The starting design was a 67-residue minibinder with an extended N-terminal loop and three helices, modelled against the nematode protein LGG.

Target sequence: MMLQLLDENMKLLSDERQKDVEEIRSQQPNKVPVIIERFDGERSLPLMDRCKFLVPDHITVAELMSIVRRRLQLHPQQAFFLLVNERSMVSNSMSMSNLYGQERDPDGFVYMVYTSQPAFG

Starting binder sequence: PPSIEAVPMTLEDQLTVNARSILKSAGLGDAAPEEAYAEIRRLLETESDEEAVRKFARWMEEFIARQ

Modelled complex:
């Protein structure tokens, strides 16, 4: 497991040229860095091809949910829930700026997962 | 309508996300993510990227064994 993690990270060393991304992020203080992944047990929602995003800090959780739904091309009637720190809820009206202050991980990201089943948090 | 910008993962980002996943799988998600994150930064500041990855993997094994 640890050695497999090492192998994965060695394959990603070619992406070190992305150090400019960290510099760009520090220059964009109006953005919140967010990791958005599919819940591990989820079977009905598609994967996204990327998991790291810069999200405008003034938009709400509800707006972020709408953006992710569109990116996943979900039907309006498909169940979709976005959980923060693997918990079931923050207020949908909360701004990403406030969410960052309340829920950010010590590493500087806000961690989110999406699922079709909200009780599965 | 607002949009979000997908960005590539840096080595620090990858180590951080992977460490968080490993600690949660080991039942240690609350125990010391800050210690792991500090070690990642220290190693990336003082070692080549390849050595940082190797040393961090060893540090993680030792950290988990101590818990």
């Amino acid at each position: 497991m640890m050695l497999q993690l090492l192998d994965e990270n060695m394959k990603l060393l070619s992406d070190e040229r992305q150090k400019d991304v960290e510099e760009i992020r520090s220059q964009q203080p109006n953005k919140v860095p967010v990791i958005i992944e599919r819940f591990d047990g989820e079977r009905s929602l598609p994967l996204m091809d990327r998991c790291k995003f810069l999200v405008p800090d003034h938009i709400t959780v509800a707006e972020l949910m709408s953006i992710v739904r569109r990116r996943l091309q979900l039907h309006p009637q498909q169940a979709f829930f976005l959980l923060v720190n693997e918990r079931s809820m923050v207020s949908n009206s909360m701004s990403m700026s406030n969410l960052y202050g309340q829920e950010r991980d010590p590493d500087g990201f806000v961690y989110m997962v999406y699922t079709s089943q909200p009780a599965f948090g | 309508p607002p949009s979000i910008e997908a960005v590539p993962m840096t080595l620090e980002d990858q180590l951080t996300v992977n460490a968080r996943s490993i600690l949660k799988s080991a039942g240690l998600g609350d125990a010391a993510p800050e210690e792991a994150y500090a070690e990642i930064r220290r190693l990336l500041e003082t070692e080549s990227d390849e050595e940082a990855v190797r040393k961090f993997a060893r540090w993680m094994e030792e950290f988990i064994a101590r818990q």

The binder's loop lay along a target strand, with backbone hydrogen bonds from binder E5 to target L54 and from binder V7 to target K52. Binder I4 sat among the target's hydrophobic F53, V55, L64 and I67. From the first helix, binder V17 rested on target I35 and Y111, while binder D13, R20 and K24 formed salt bridges with target K52, D105 and E86, respectively. The second helix reached the target's D105–D107 loop, and the third lay against the target's N-terminal region.

All structures here were computed rather than measured, and each outcome reflects how a structure prediction model scored the variant's interface. Mutations always refer to the binder.

## Trial 1: positions 2, 10 and 13

P2→F, T10→H and D13→E together were expected to reduce affinity relative to the starting design. Binder P2 had rested on target I59 and I67, T10 had only grazed target K52, and D13 had paired with that lysine while touching target F109. The variant could not be placed confidently, so there were no reliable new contacts to show which mutation mattered. The starting sequence remained the working design.

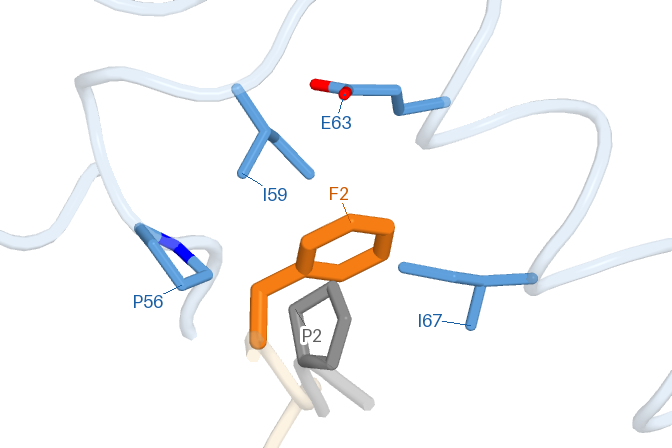
P2→F near target P56, I59, E63 and I67, with the old side chain in gray, the new one in orange and target residues in blue. Only one of the repeated predictions is pictured each time, with dashes for its possible hydrogen bonds; only those that persist from model to model count as bonds in the text.

## Trial 2: positions 37 and 50

The pair Y37→R and E50→M came out behind in the prediction and was dropped. In the second helix, binder Y37 had lain across target D105, P106 and D107 and hydrogen-bonded to D105. In the third, E50 had touched target M10. Arginine might seem suited to an acidic loop, but it lacks the aromatic ring that can sit against a proline. That is only a possible cause, since two residues changed and no dependable pose emerged.

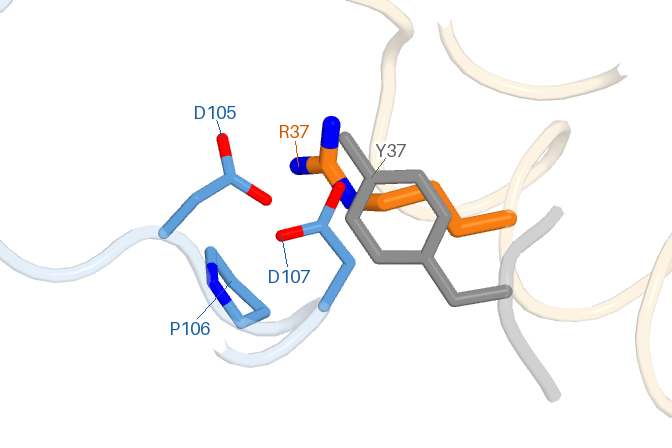
Y37→R beside target D105, P106 and D107.

## Trial 3: positions 18, 50 and 61

Combining N18→I, E50→R and E61→F was predicted to be harmful, and the working design stood. All three faced the target's N-terminal region: binder N18 touched target L5 and hydrogen-bonded to target N9, while binder E50 and E61 met target M10 and M2. An isoleucine side chain cannot make that hydrogen bond, but the variant's placement was too uncertain to pin the loss on it.

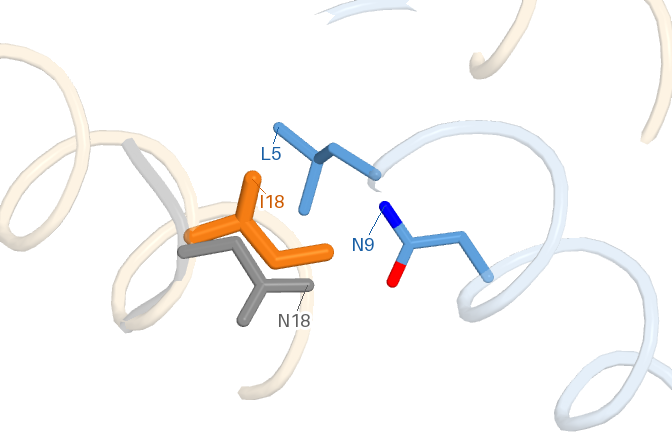
N18→I near target L5 and N9, with the variant overlaid on the earlier design's pose.

## Trial 4: positions 5, 18 and 22

With E5→Q, N18→Q and I22→L, predicted affinity was about the same. Binder Q5 kept the backbone bond to target L54 and added a hydrogen bond to target Q28. In the first helix, Q18 and L22 made no lasting contact, whereas both predecessors had touched target L5. The gain and the losses may have cancelled, or each may have mattered little. None of the mutations was kept.

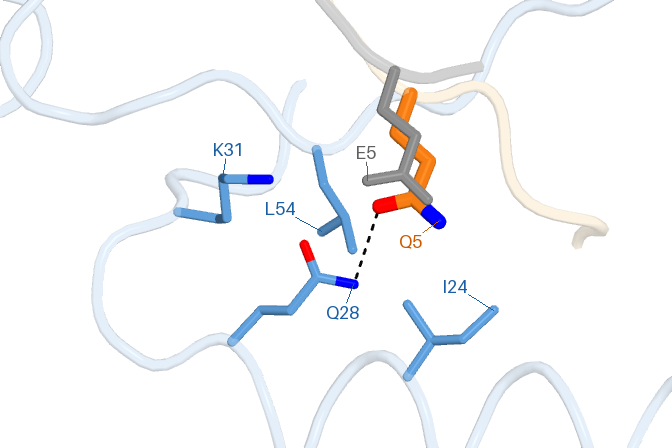
E5→Q with target I24, Q28, K31 and L54.

## Trial 5: positions 7 and 49

The variant carrying V7→F and D49→L was inferior by the score and was set aside. Binder V7 had sat against target K52 and L54 within the strand pairing, whereas D49, in the third helix, hardly reached target L13. Valine is compact and favors an extended backbone, so a bulky ring may have fitted less well, though there was no trustworthy pose to check this against.

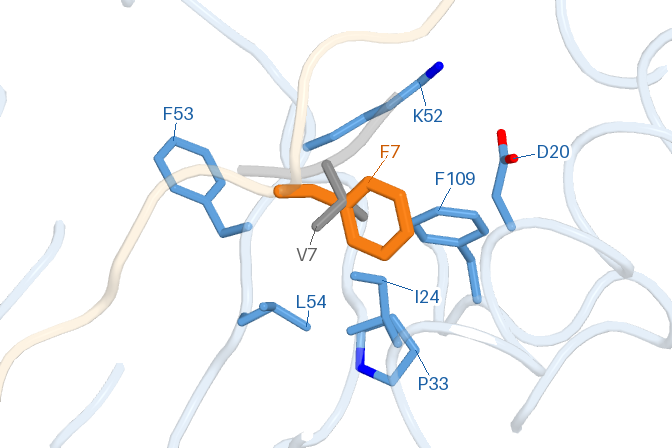
V7→F among target P33, K52, F53, L54 and F109.

## Trial 6: positions 16 and 30

T16→N and D30→N were expected to enhance affinity greatly, and both entered the working design. In the first helix, binder N16 lay against target D107, just as threonine had. Position 30, in a loop, had no sustained contact with the target before or after. The contacts did not explain so large a gain. An amide may suit the spot beside target D107, or shedding a negative charge may have helped indirectly, but neither mutation was tested alone.

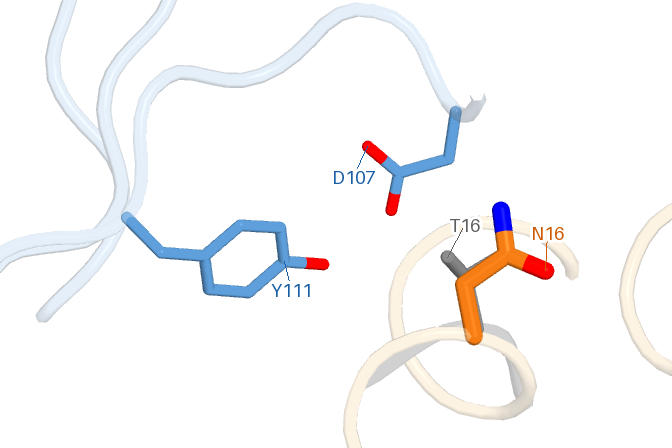
T16→N next to target D107 and Y111.

## Trial 7: positions 14, 17 and 37

Q14→R, V17→I and Y37→E came out far behind the new working design in the prediction and were discarded. Binder Q14 had no regular partner by then, but V17 sat on target I35 and Y111, and Y37 still covered the target's D105–D107 loop. The variant had no reliable pose. Glutamate near two aspartates could have been repelled, and isoleucine's extra carbon could have crowded its site.

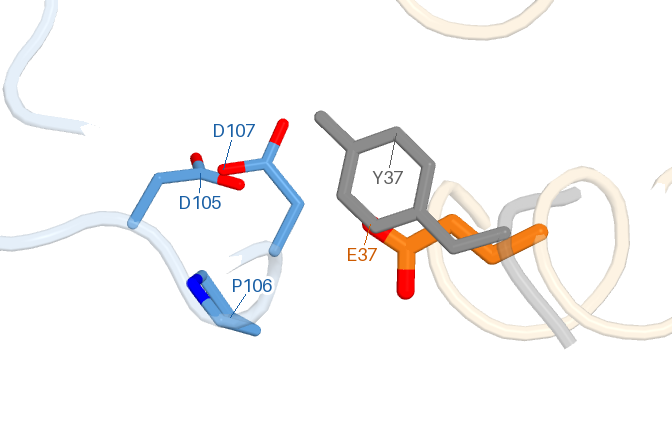
Y37→E at target D105, P106 and D107.

## Trial 8: positions 5 and 9

For E5→Q with M9→F, predicted affinity was much lower, so neither was retained. In the working design, binder E5 had a salt bridge to target K31 as well as its backbone bond, and M9 nestled against target I35, C51 and K52. The new complex was too uncertain to read. Because E5→Q had been tolerated in trial 4, suspicion fell more on replacing flexible methionine with a rigid ring, although the sequence background differed.

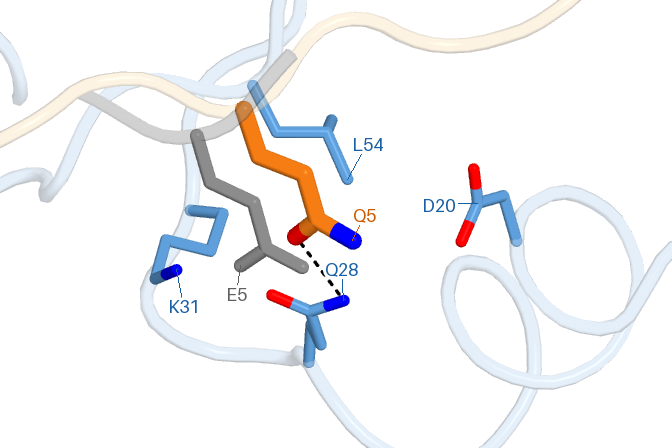
E5→Q near target D20, Q28, K31 and L54.

## Trial 9: positions 16 and 24

N16→Q plus K24→R was predicted to be very harmful and was not adopted. Binder Q16 still touched target D107, with a side chain one methylene longer. Binder K24 had formed salt bridges to both target D40 and E86, and R24 kept only the one to E86. The lost pairing or the longer amide might have been responsible. Either way, two chemically conservative swaps were enough for a large computed loss.

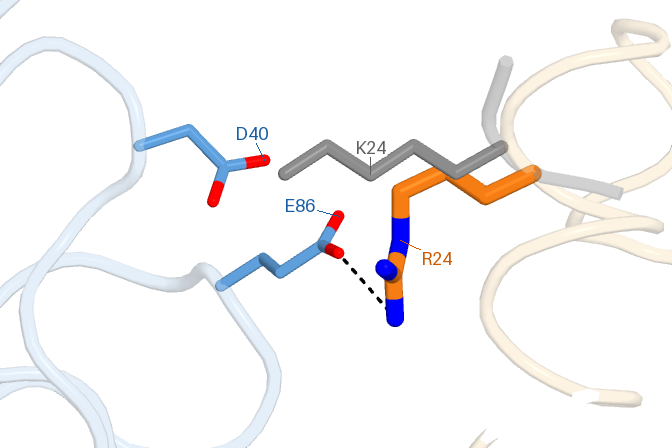
K24→R with target D40 and E86.

## Trial 10: positions 20 and 57

R20→F and A57→W gave a variant that was far inferior by the score, leaving the working design unchanged. Binder R20 had paired with target D105 and leaned on target Y111, and A57, in the third helix, had sat against target L6. Phenylalanine cannot form the salt bridge, and tryptophan needs far more room than alanine. Both were plausible causes, but no credible pose was available to separate them.

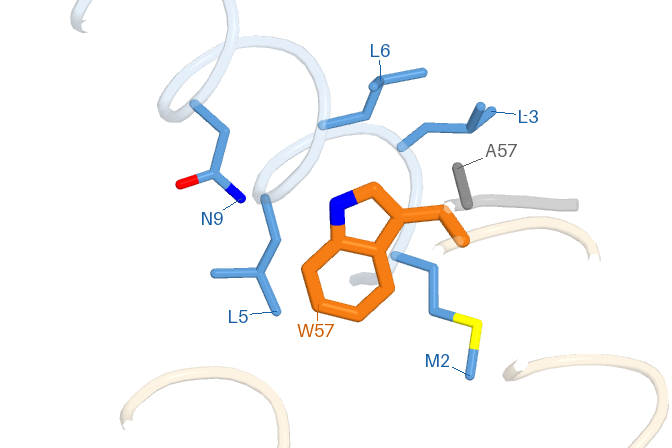
A57→W among target M2, L3, L5, L6 and N9.

## Trial 11: positions 26 and 61

A26→Y together with E61→D came out ahead in the prediction, and both were carried forward. Binder Y26, in the first helix, made no consistent target contact, and neither had the alanine. The shorter D61 settled against target M2, where E61 had only brushed target L3. The pose also shifted, bringing binder I22 onto target L5 and binder D49 onto target L13. The benefit may have come from this fuller seating against the target's N-terminal region.

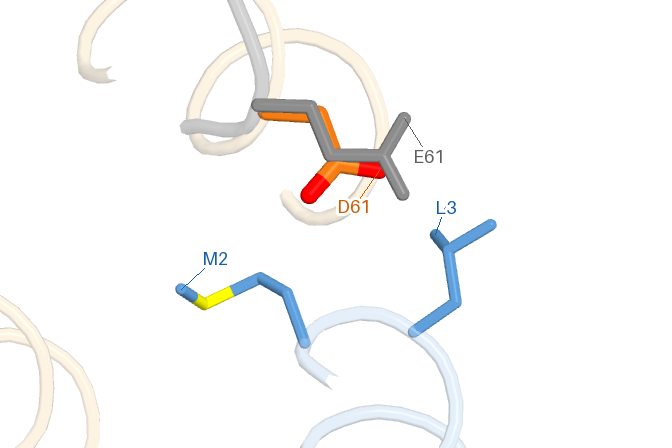
E61→D beside target M2 and L3.

## Trial 12: positions 12 and 18

Introducing E12→Q and N18→Q was expected to reduce affinity, so the working design stayed as it was. Binder position 12 had no steady partner in either form. Binder Q18 reached target L5, whereas N18 had just skimmed target N9. Elsewhere, binder E5 gained packing against target L54, and binder D49 lost target L13. These mixed changes did not clearly account for the decline.

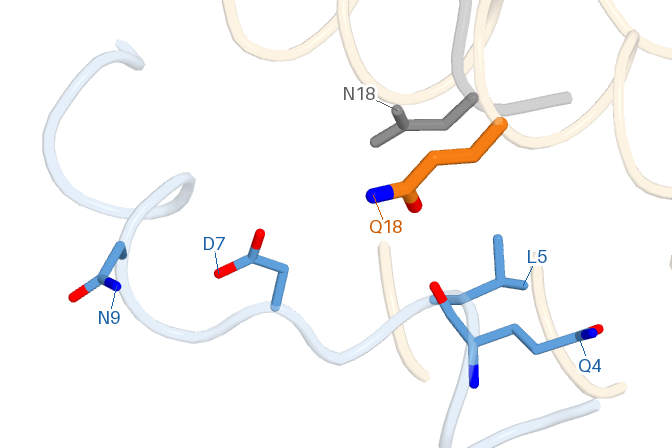
N18→Q near target Q4, L5, D7 and N9.

## Trial 13: positions 7, 14 and 61

After V7→D, Q14→N and D61→M, predicted affinity was far lower, and all three were rejected. Binder V7 had lain against target K52 and L54, Q14 against target L12, and D61 against target M2. The model could not settle the variant on the target with confidence. Aspartate might look attractive near a lysine, but it is a poor strand former and offers little to a leucine, which could have weakened the loop's pairing.

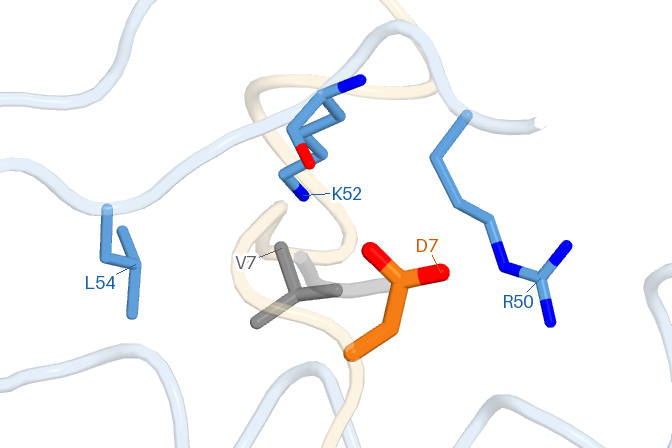
V7→D near target R50, K52 and L54, with the variant superimposed on the earlier design's pose.

## Trial 14: positions 13, 18 and 21

The combination of D13→E, N18→Q and S21→A was predicted to be helpful and became the working design. Binder E13 kept the salt bridge to target K52 and the contact with target F109, and it also touched target D20 and hydrogen-bonded to the backbone of target V21. Binder Q18 met target L5, while position 21 still had no stable contact.

Nearby, binder P8 gained a backbone hydrogen bond to target K52 and binder T10 reached target Q18, while binder M9 and L11 lost target C51 and L13, respectively. Glutamate's longer reach is an appealing explanation, but it was never isolated. Both D13→E and N18→Q had also appeared in losing combinations.

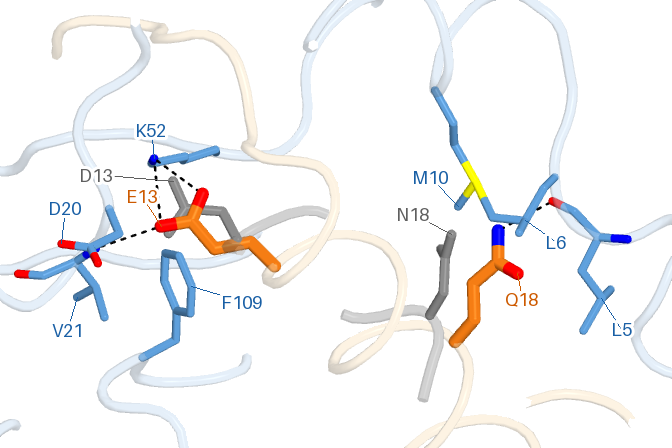
D13→E and N18→Q with target L5, D20, V21, K52 and F109.

## Trial 15: positions 20 and 37

R20→H with Y37→E was expected to reduce affinity sharply and went no further. Both original residues had engaged target D105, binder R20 through a salt bridge and binder Y37 through a hydrogen bond. The arginine had also bonded to target N85. A shorter, mostly neutral histidine and an added negative charge probably suited this acidic patch poorly, although the variant's pose was too doubtful to confirm it.

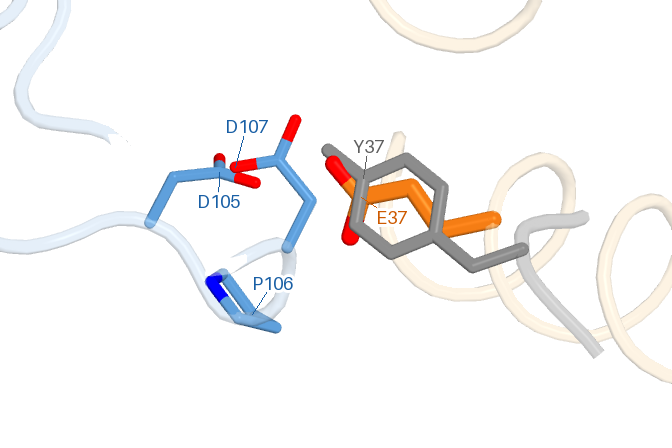
Y37→E alongside target D105, P106 and D107.

## Trial 16: positions 34 and 61

E34→D and D61→K came out far behind in the prediction and were not kept. In the second helix, binder E34 had rested on target P106, which the shorter D34 scarcely reached. Binder D61 had been only glancing off target M1, and K61 found no lasting partner. Farther away, binder P2 lost target I67, E13 lost its bond to target V21, and binder Q18 moved from target L5 to L6. The cost may therefore have been spread across the interface.

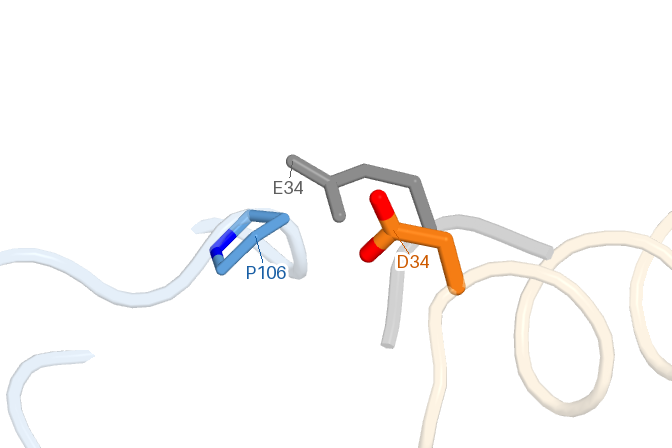
E34→D next to target P106.

## Trial 17: positions 2, 5 and 7

Three loop mutations, P2→F, E5→W and V7→S, were inferior by the score, and the working design held. Binder F2 kept target I59 but exchanged target I67 for E63, and W5 spread across target K31, L54 and P56. Binder S7 lost valine's packing against target K52 and L54, and T10 lost target Q18. The backbone bonds at binder positions 5 and 7 survived, which suggested that side-chain fit mattered in addition to strand pairing.

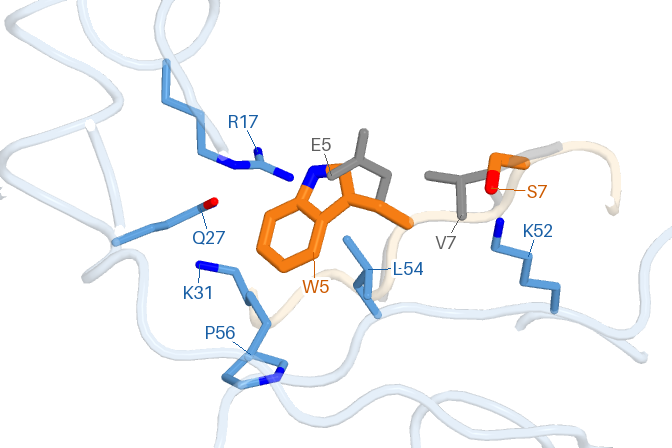
E5→W and V7→S with target K31, K52, L54 and P56.

## Trial 18: positions 5 and 24

E5→R combined with K24→M was predicted to be strongly harmful, and neither was taken up. Binder R5 kept the backbone bond to target L54 but no longer packed against it. Binder M24 touched target E86 as lysine had, without the complementary charge, and the pose shifted. Less favorable electrostatics could have contributed at both sites, since binder position 5 lay near target K31.

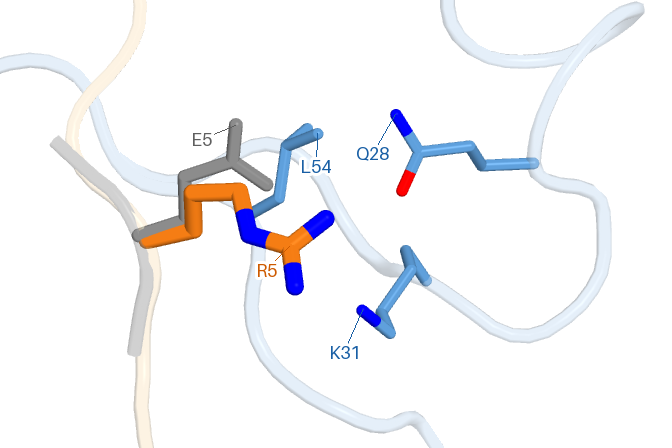
E5→R near target Q28, K31 and L54.

## The resulting design and what the target favors

The best design was the one from trial 14. It carried D13→E, T16→N, N18→Q, S21→A, A26→Y, D30→N and E61→D. Its interface was modelled confidently, and its predicted affinity was far higher than that of the start.

Final binder sequence: PPSIEAVPMTLEEQLNVQARAILKSYGLGNAAPEEAYAEIRRLLETESDEEAVRKFARWMDEFIARQ

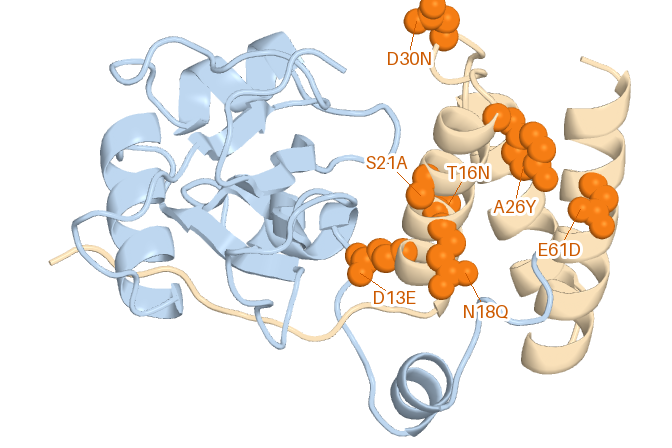
The whole final complex, with the target in pale blue, the binder in pale orange and side chains that differ from the start as orange spheres.

Every trial changed several residues, so preferences at single positions are inferences. The predictions favored an extended binder loop paired with target K52 and L54, with a compact hydrophobic V7 and a flexible M9. Binder P2 and I4 covered the neighboring hydrophobic surface, though I4 was never varied.

On the binder's helices, they favored an acid at 13 for target K52, a short amide at 16 beside target D107, and a small hydrophobic residue at 17 against target I35 and Y111. The target's acidic side was best matched by binder R20 and Y37 at target D105, and by binder K24 near target E86. Binder E34 reached target P106, while binder Q18, I22, V53 and A57 rested on the target's N-terminal region.

The predictions argued against combinations that put a bulky or polar residue at binder position 7, a charge in place of Y37, or a large ring at 9 or 57, and against those that replaced R20 or K24. They also favored care over side-chain length, since differences of a single methylene featured in both gains and large losses.